Student: The target is a putative pterin-4-alpha-carbinolamine dehydratase from Pseudomonadota.

Target sequence: MTTTTPSSMLPKKDWSRESRRALSPTEVVAQLGLLPGWRLAGDGADVAIEKSFTFANYHETMAFVNAVAFIAHVQDHHPDLSVHYGRCTVRLNTHDVGGISATDVECATRIDALLLLQAA

Starting nanobody: QVQLQESGGGLVQPGGSLRLSCAASGTIISLSAMGWYRQAPGKERELVASIYFSGRTKYAESVEGRFTISRDNVKNTLYLQMNSLKPEDTAMYYCRDAISGSWGQGTQVTVSS

Here is the predicted structure of the unmutated complex.
């Protein structure tokens, strides 16, 4: 395995100093109210939030995928992606806690901002 | 660490022009959605212009036709060309990177007769 990484261009979040937990069902519902188009998927330890994004062509779809990959790298938290010609489905959970954590919500927020920046 | 440094603000008369710059490091602006925001004293910070990874741009109604957002992907720098400036454009201007959620330090624009 051979990698060349520009050390200063792609910093990563360090989770080693953070304590993460599964959000309660009440907390998840509250967060989903702030996340347009994200919905629950799966159950038990595999519960996740997911959203499908649609595009006019494969080039635009893959540009979105690359931007999501950058977010995943920076956050050191990687969604599952299902990629098609004009659609990408993003699925987030936190396996360490067996559920949905604040990290998943933060990633979802940043992914949404790729297509529409919000007021501060 | 993502860093955004705004520059190019200043004092200008109504009808004048300024070009703001935002030099970015630790992120790749061509992969991100980038925005210019502004905050006048006593007001909420508002999104003024945005450019998305496709090159698509959007503008607040109050600045459309007068402001132009652009980027130089080689220099990794975001720009805001501001023409026909009005006193109500007076504000601290900030750039923002959607991937990191980071803000710059801001650059002051003052439009006064």
């Amino acid at each position: 395995m051979t990698t060349t990484t520009p050390s200063s261009m792609l910093p990563k979040k360090d989770w080693s100093r953070e304590s993460r937990r599964a959000l309660s069902p009440t907390e998840v519902v509250a967060q989903l109210g702030l996340l347009p188009g994200w919905r629950l998927a799966g159950d038990g330890a595999d519960v996740a939030i997911e959203k499908s994004f649609t595009f006019a062509n494969y080039h635009e779809t893959m540009a979105f995928v690359n931007a999501v990959a950058f977010i995943a790298h920076v956050q050191d938290h990687h969604p599952d992606l299902s990629v098609h010609y004009g659609r990408c489905t993003v699925r987030l959970n936190t396996h360490d806690v067996g559920g949905i954590s604040a990290t998943d919500v933060e990633c979802a927020t940043r992914i949404d901002a790729l297509l529409l920046l919000q007021a501060a | 660490q993502v860093q955004l440094q705004e520059s190019g603000g200043g004092l200008v008369q109504p009808g004048g022009s300024l070009r703001l710059s935002c030099a970015a490091s630790g992120t790749i602006i061509s992969l991100s959605a980038m925005g210019w925001y502004r905050q006048a004293p006593g007001k909420e910070r508002e999104l003024v212009a945005s450019i998305y990874f496709s090159g698509r741009t959007k503008y607040a109604e109050s600045v459309e036709g007068r402001f132009t957002i652009s980027r130089d992907n080689v220099k990794n720098t975001l720009y805001l060309q501001m023409n026909s400036l009005k006193p109500e454009d007076t504000a601290m201007y900030y750039c923002r990177d959607a991937i990191s959620g980071s803000w710059g330090q801001g650059t002051q624009v003052t439009v006064s007769s």

Tutor: All structures and effects here are computational predictions, assessed where the proteins meet, rather than measurements.

Student: Numbering each chain sequentially, what does the binder mutation p.Leu31Arg do? This CDR1 leucine rests against target Phe70.

Tutor: The predicted effect is strongly negative, and no reliable pose emerges. In this sequence context, a charge may be hard to accommodate beside the aromatic ring.

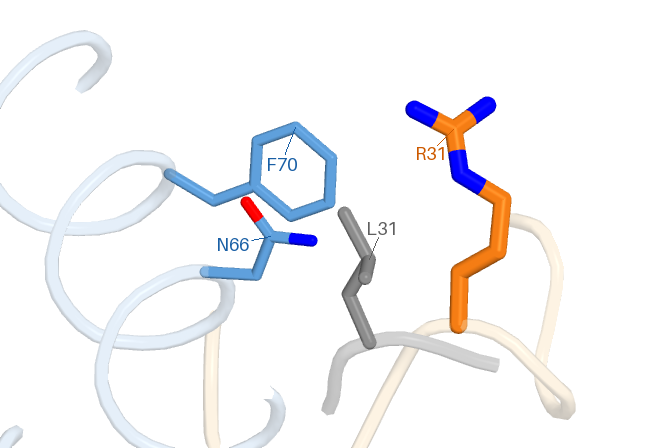
Mutation p.Leu31Arg near target Asn66 and Phe70, with the old side chain gray, the new one orange and target residues blue. Here and below, any dashes link polar atoms that lie close in one sampled model; the discussion ignores those that don't recur across predictions.

Student: What about p.Ala98Asn, where CDR3 meets target Ala113?

Tutor: It is expected to be a much weaker binder. Its placement is uncertain, but a larger, polar side chain may fit poorly here.

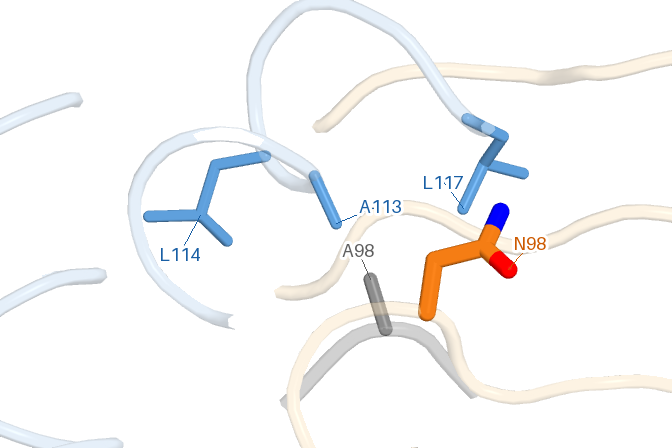
Mutation p.Ala98Asn laid onto the earlier pose, with target Ala113, Leu114 and Leu117.

Student: And p.Ile99Val? The isoleucine contacts target Phe70, Ile71 and Leu114, and its backbone hydrogen-bonds to Arg110.

Tutor: This is predicted to improve binding and becomes the reference, the design that new mutants build on and are compared with. Valine keeps the hydrogen bond and exchanges target Leu114 for Val74. Being shorter, it may settle more comfortably against that hydrophobic helix.

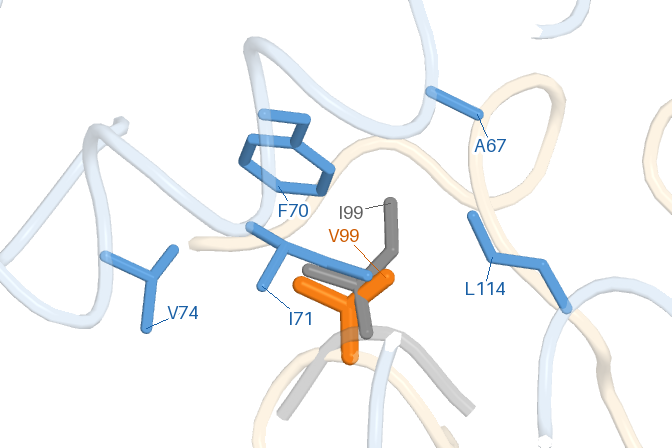
Mutation p.Ile99Val with target Phe70, Ile71, Val74 and Leu114.

Student: In CDR2, Tyr52 lies along target residues Leu114 to Leu117 and hydrogen-bonds to the Leu117 backbone. How does p.Tyr52Ser fare?

Tutor: The calculation strongly disfavors it. Serine only grazes target Leu114 and Leu115, and binder Ala33 loses target Leu117. A hydroxyl apparently cannot substitute for the ring's reach and broad surface.

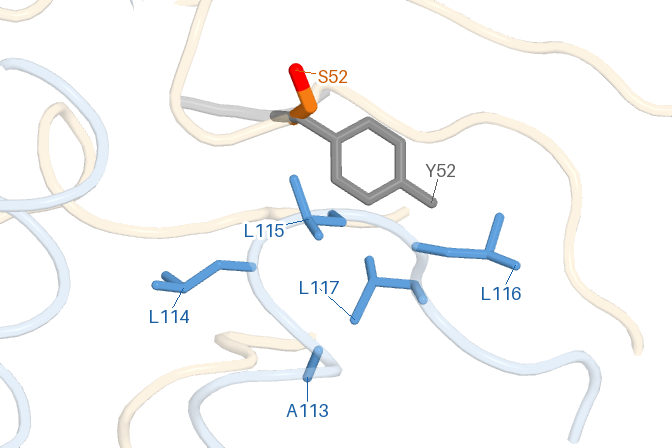
Mutation p.Tyr52Ser with target residues Ala113 to Leu117.

Student: What of p.Ile28Arg, replacing a CDR1 contact with target Leu10 and Phe70?

Tutor: Predicted binding is about unchanged, so the reference stays. Arginine keeps target Phe70 but loses Leu10, while binder Leu31 gains target Ala67. Arginine's hydrocarbon stem may partly stand in for isoleucine.

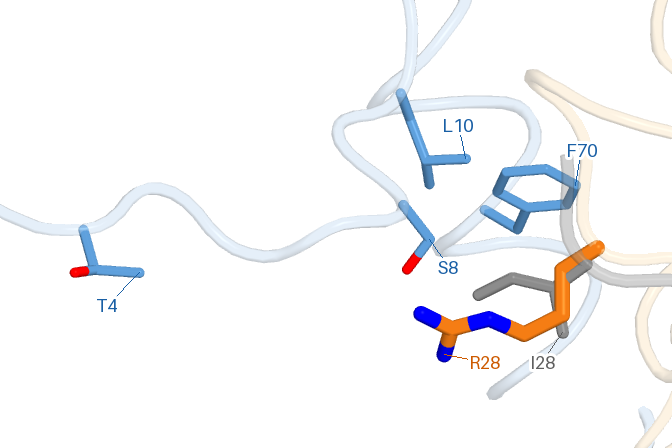
Mutation p.Ile28Arg with target Leu10 and Phe70.

Student: Binder Met34 only brushes target Leu117. What happens with p.Met34Ser?

Tutor: It is expected to reduce affinity sharply. Serine makes the same faint contact, so the interface gives no explanation. Methionine may support the nanobody's own core.

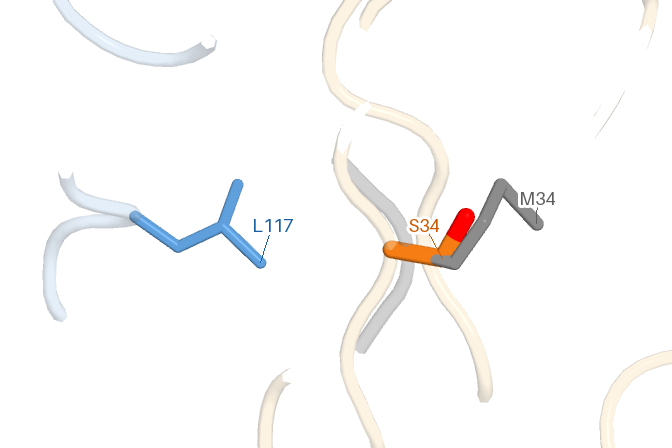
Mutation p.Met34Ser with target Leu117.

Student: And p.Phe53Gln? This CDR2 ring sits among target Ala63, Phe64, Ala67, Leu114 and Leu115.

Tutor: That is predicted to impair binding severely, leaving no dependable pose. A polar amide probably suits this nonpolar patch between helices poorly.

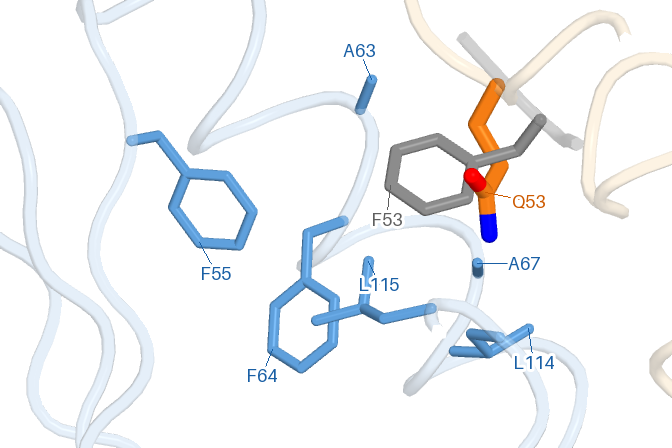
Mutation p.Phe53Gln with target Ala63, Phe64, Leu114 and Leu115.

Student: How about p.Leu31Arg/p.Ser54Leu/p.Ser100Thr? In the reference, Leu31 contacts target Asn66 and Phe70, Ser54 has no steady partner, and Ser100's backbone bonds to target Arg110.

Tutor: The predicted effect is positive, and all three enter the reference. Leu54 reaches target Glu60, Thr100 keeps the backbone bond, and Arg31 only skims the surface. Binder Val2 gains target Pro11, while Phe53 loses target Ala67. Added packing may help, but no single mutation can be credited. Arg31, disfavored earlier, is tolerated in this changed setting.

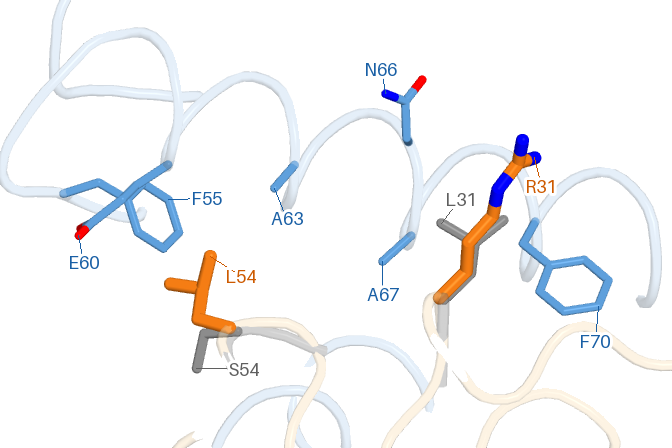
Mutations p.Leu31Arg/p.Ser54Leu with target Glu60, Asn66 and Phe70.

Student: Next is p.Ile28Leu/p.Ala33Phe/p.Val99Ile. Ile28 touches target Leu10 and Phe70, Ala33 meets target Leu114 and Leu117, and Val99 contacts target Phe70, Ile71, Val74 and Arg110.

Tutor: A far weaker binder is expected, with no trustworthy pose. Phenylalanine may crowd the leucines where alanine fits, though the three effects cannot be separated.

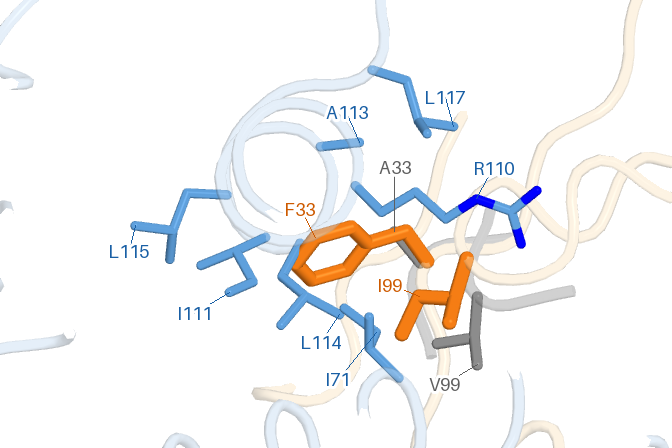
Mutations p.Ala33Phe/p.Val99Ile laid onto the earlier pose, with target Ile71, Leu114 and Leu117.

Student: What does p.Gly26Asn do, where CDR1 lightly touches target Met9, Leu10 and Pro11?

Tutor: The predicted effect is neutral, and the reference stands. Asparagine rests against target Pro11, a loop contact that seems to add little.

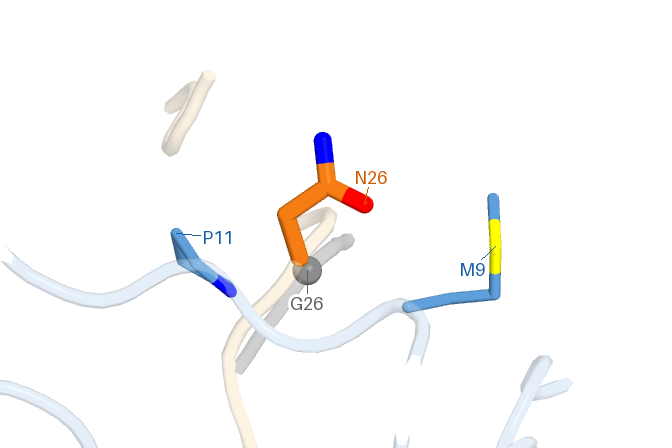
Mutation p.Gly26Asn with target Met9 and Pro11.

Student: And p.Tyr52Val/p.Phe53Tyr/p.Thr100Leu? The two rings cover the target's leucine stretch, Ala63 and Phe64, while Thr100 bonds to target Arg110.

Tutor: It is heavily disfavored by the calculation. Tyr53 keeps the ring's contacts and adds target Ala67, and Leu100 adds target Phe70 and Val74, but Val52 loses the hydrogen bond and nearly all its packing. That loss plausibly dominates, as it echoes serine at 52, but this mutant does not isolate it.

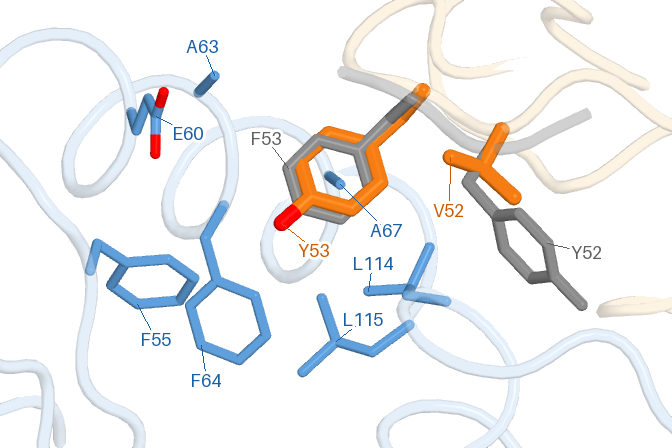
Mutations p.Tyr52Val/p.Phe53Tyr with target Ala63, Phe64, Leu114 and Leu115.

Student: Binder Thr27 grazes target Phe70. What follows from p.Thr27Arg?

Tutor: Predicted affinity falls steeply. Arginine finds no steady partner, although binder Ala98 gains target Leu117. These small shifts do not explain the drop.

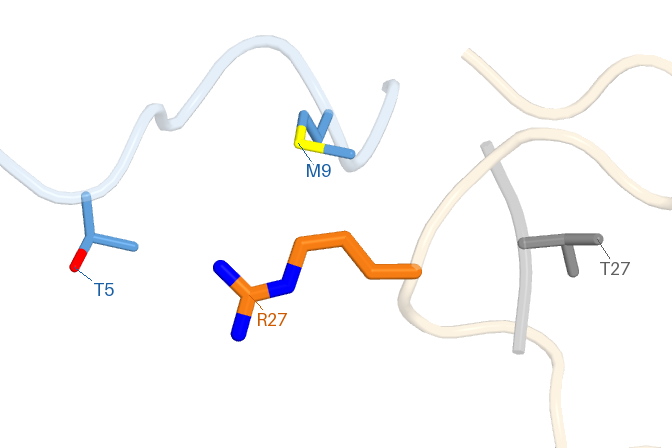
Mutation p.Thr27Arg, with the old binder laid onto the new pose, near target Thr5 and Met9.

Student: And p.Ser32Leu, at a CDR1 residue just touching target Leu114?

Tutor: It is predicted to impair binding greatly. Leucine makes no lasting contact, and binder Ile28, Ala33 and Val99 lose their links to target Leu10, Leu117 and Arg110, respectively. The extra bulk may displace the binding loops.

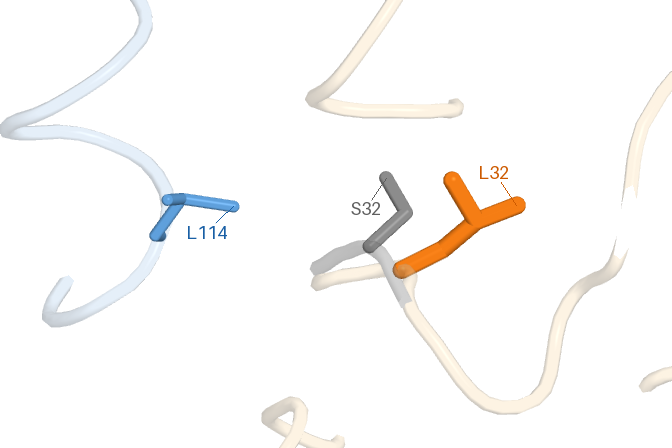
Mutation p.Ser32Leu with target Leu114.

Student: What about p.Gly26Pro/p.Ser50Gly/p.Ala98Pro? Ser50 sits against target Leu117, Gly26 brushes the target's N-terminal loop, and Ala98 skims target Arg110, Ala113 and Leu117.

Tutor: The computed effect is strongly negative, with no convincing pose. Proline restricts the backbone and glycine loosens it, so any of the three might alter loop shape.

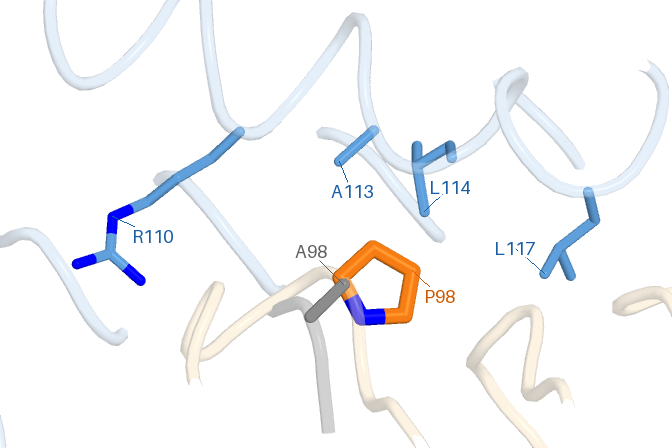
Mutation p.Ala98Pro with target Arg110, Ala113 and Leu117.

Student: Back at the light contact with target Phe70, how does p.Thr27Asp fare?

Tutor: It is expected to bind much more weakly. Aspartate still grazes that ring, but contacts shift elsewhere: Ile28 and Ser50 lose target Leu10 and Leu117, while Arg31 and Ala98 gain target Phe70 and Ala113. With both charges disfavored, threonine may help shape CDR1.

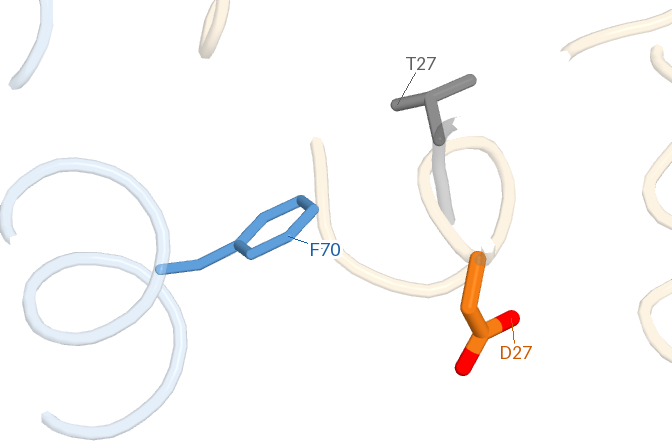
Mutation p.Thr27Asp with target Phe70.

Student: And p.Ser32His/p.Tyr52Asn/p.Leu54Thr? The old residues respectively brush target Leu114, cover its leucine stretch and contact its Glu60.

Tutor: The calculation strongly disfavors this mutant and cannot place it reliably. That fits earlier losses at binder positions 32 and 52, without singling out either.

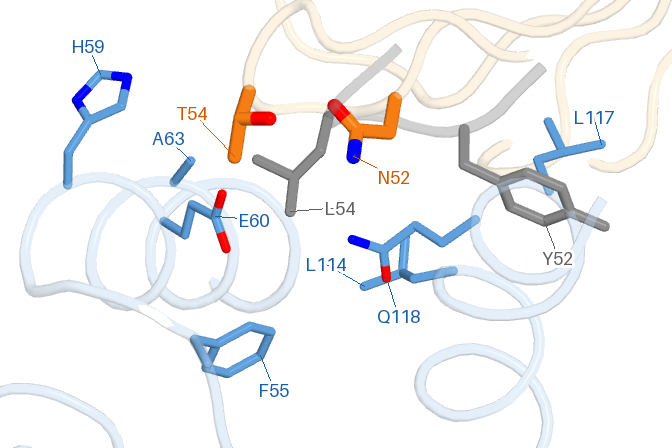
Mutations p.Tyr52Asn/p.Leu54Thr with target Glu60, Leu114 and Leu117.

Student: What does p.Phe53His do among target Ala63, Phe64, Leu114 and Leu115?

Tutor: A large reduction in affinity is expected. Of those partners, histidine keeps only Ala63. As with glutamine, polarity probably suits this patch poorly, even in a ring.

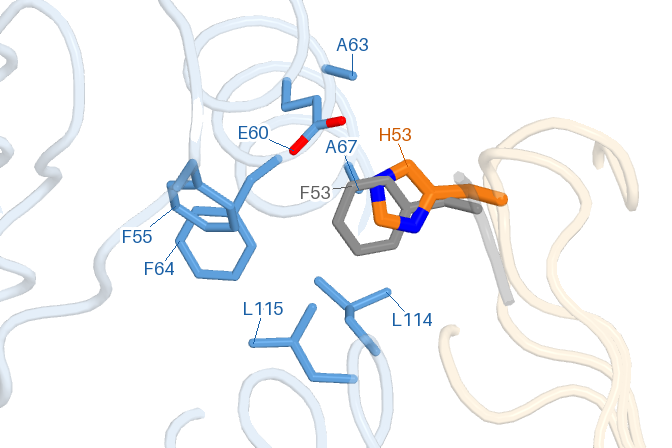
Mutation p.Phe53His with target Ala63, Phe64, Leu114 and Leu115.

Student: And p.Gly101Ser, where CDR3 lightly meets target Arg110?

Tutor: It is expected to enhance affinity and becomes the reference. Serine's own contact stays faint, but framework Leu47 gains packing and a backbone-to-backbone hydrogen bond with target Ala119. Binder Tyr37 and Arg45 lose target Ala120, and Thr100 loses its bond to target Arg110. The benefit may be indirect, perhaps through a less flexible loop.

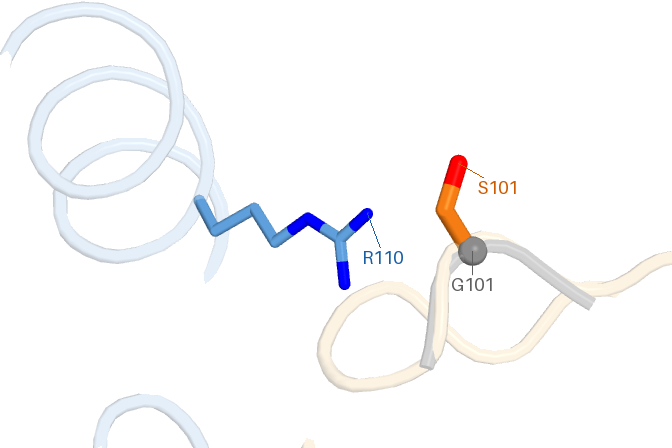
Mutation p.Gly101Ser with target Arg110.

Student: Which design is best overall?

Tutor: The one carrying p.Leu31Arg/p.Ser54Leu/p.Ile99Val/p.Ser100Thr/p.Gly101Ser. It has a confidently modelled interface and is expected to be a much stronger binder than the starting nanobody.

Its sequence: QVQLQESGGGLVQPGGSLRLSCAASGTIISRSAMGWYRQAPGKERELVASIYFLGRTKYAESVEGRFTISRDNVKNTLYLQMNSLKPEDTAMYYCRDAVTSSWGQGTQVTVSS

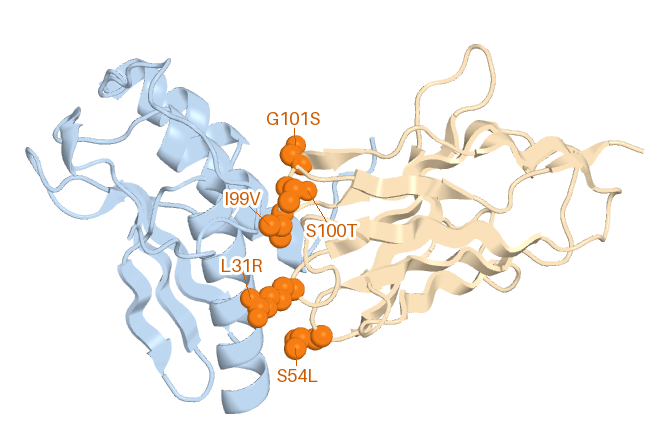
The final complex, with the target pale blue, the binder pale orange and changed side chains as orange spheres.

Student: So what does this target want from a binder?

Tutor: The predictions favor hydrophobic coverage of its helices and leucine-rich tail. On the binder, that means tyrosine at 52 to span target Leu114 to Leu117 and bond to the backbone, phenylalanine at 53 beside target Phe64, and a compact valine at 99 against target Phe70 and Ile71. Framework Tyr37 and Leu47 add hydrogen bonds to the tail's backbone. Serine is favored over glycine at binder position 101, while Arg31, Leu54 and Thr100 are supported only as a group.

The calculations argue against small side chains at 52, glutamine or histidine at 53, charge at 27, bulk at 32, serine at 34 and asparagine at 98. Several of those positions hardly meet the target, so a faint contact does not mean a residue is free to change.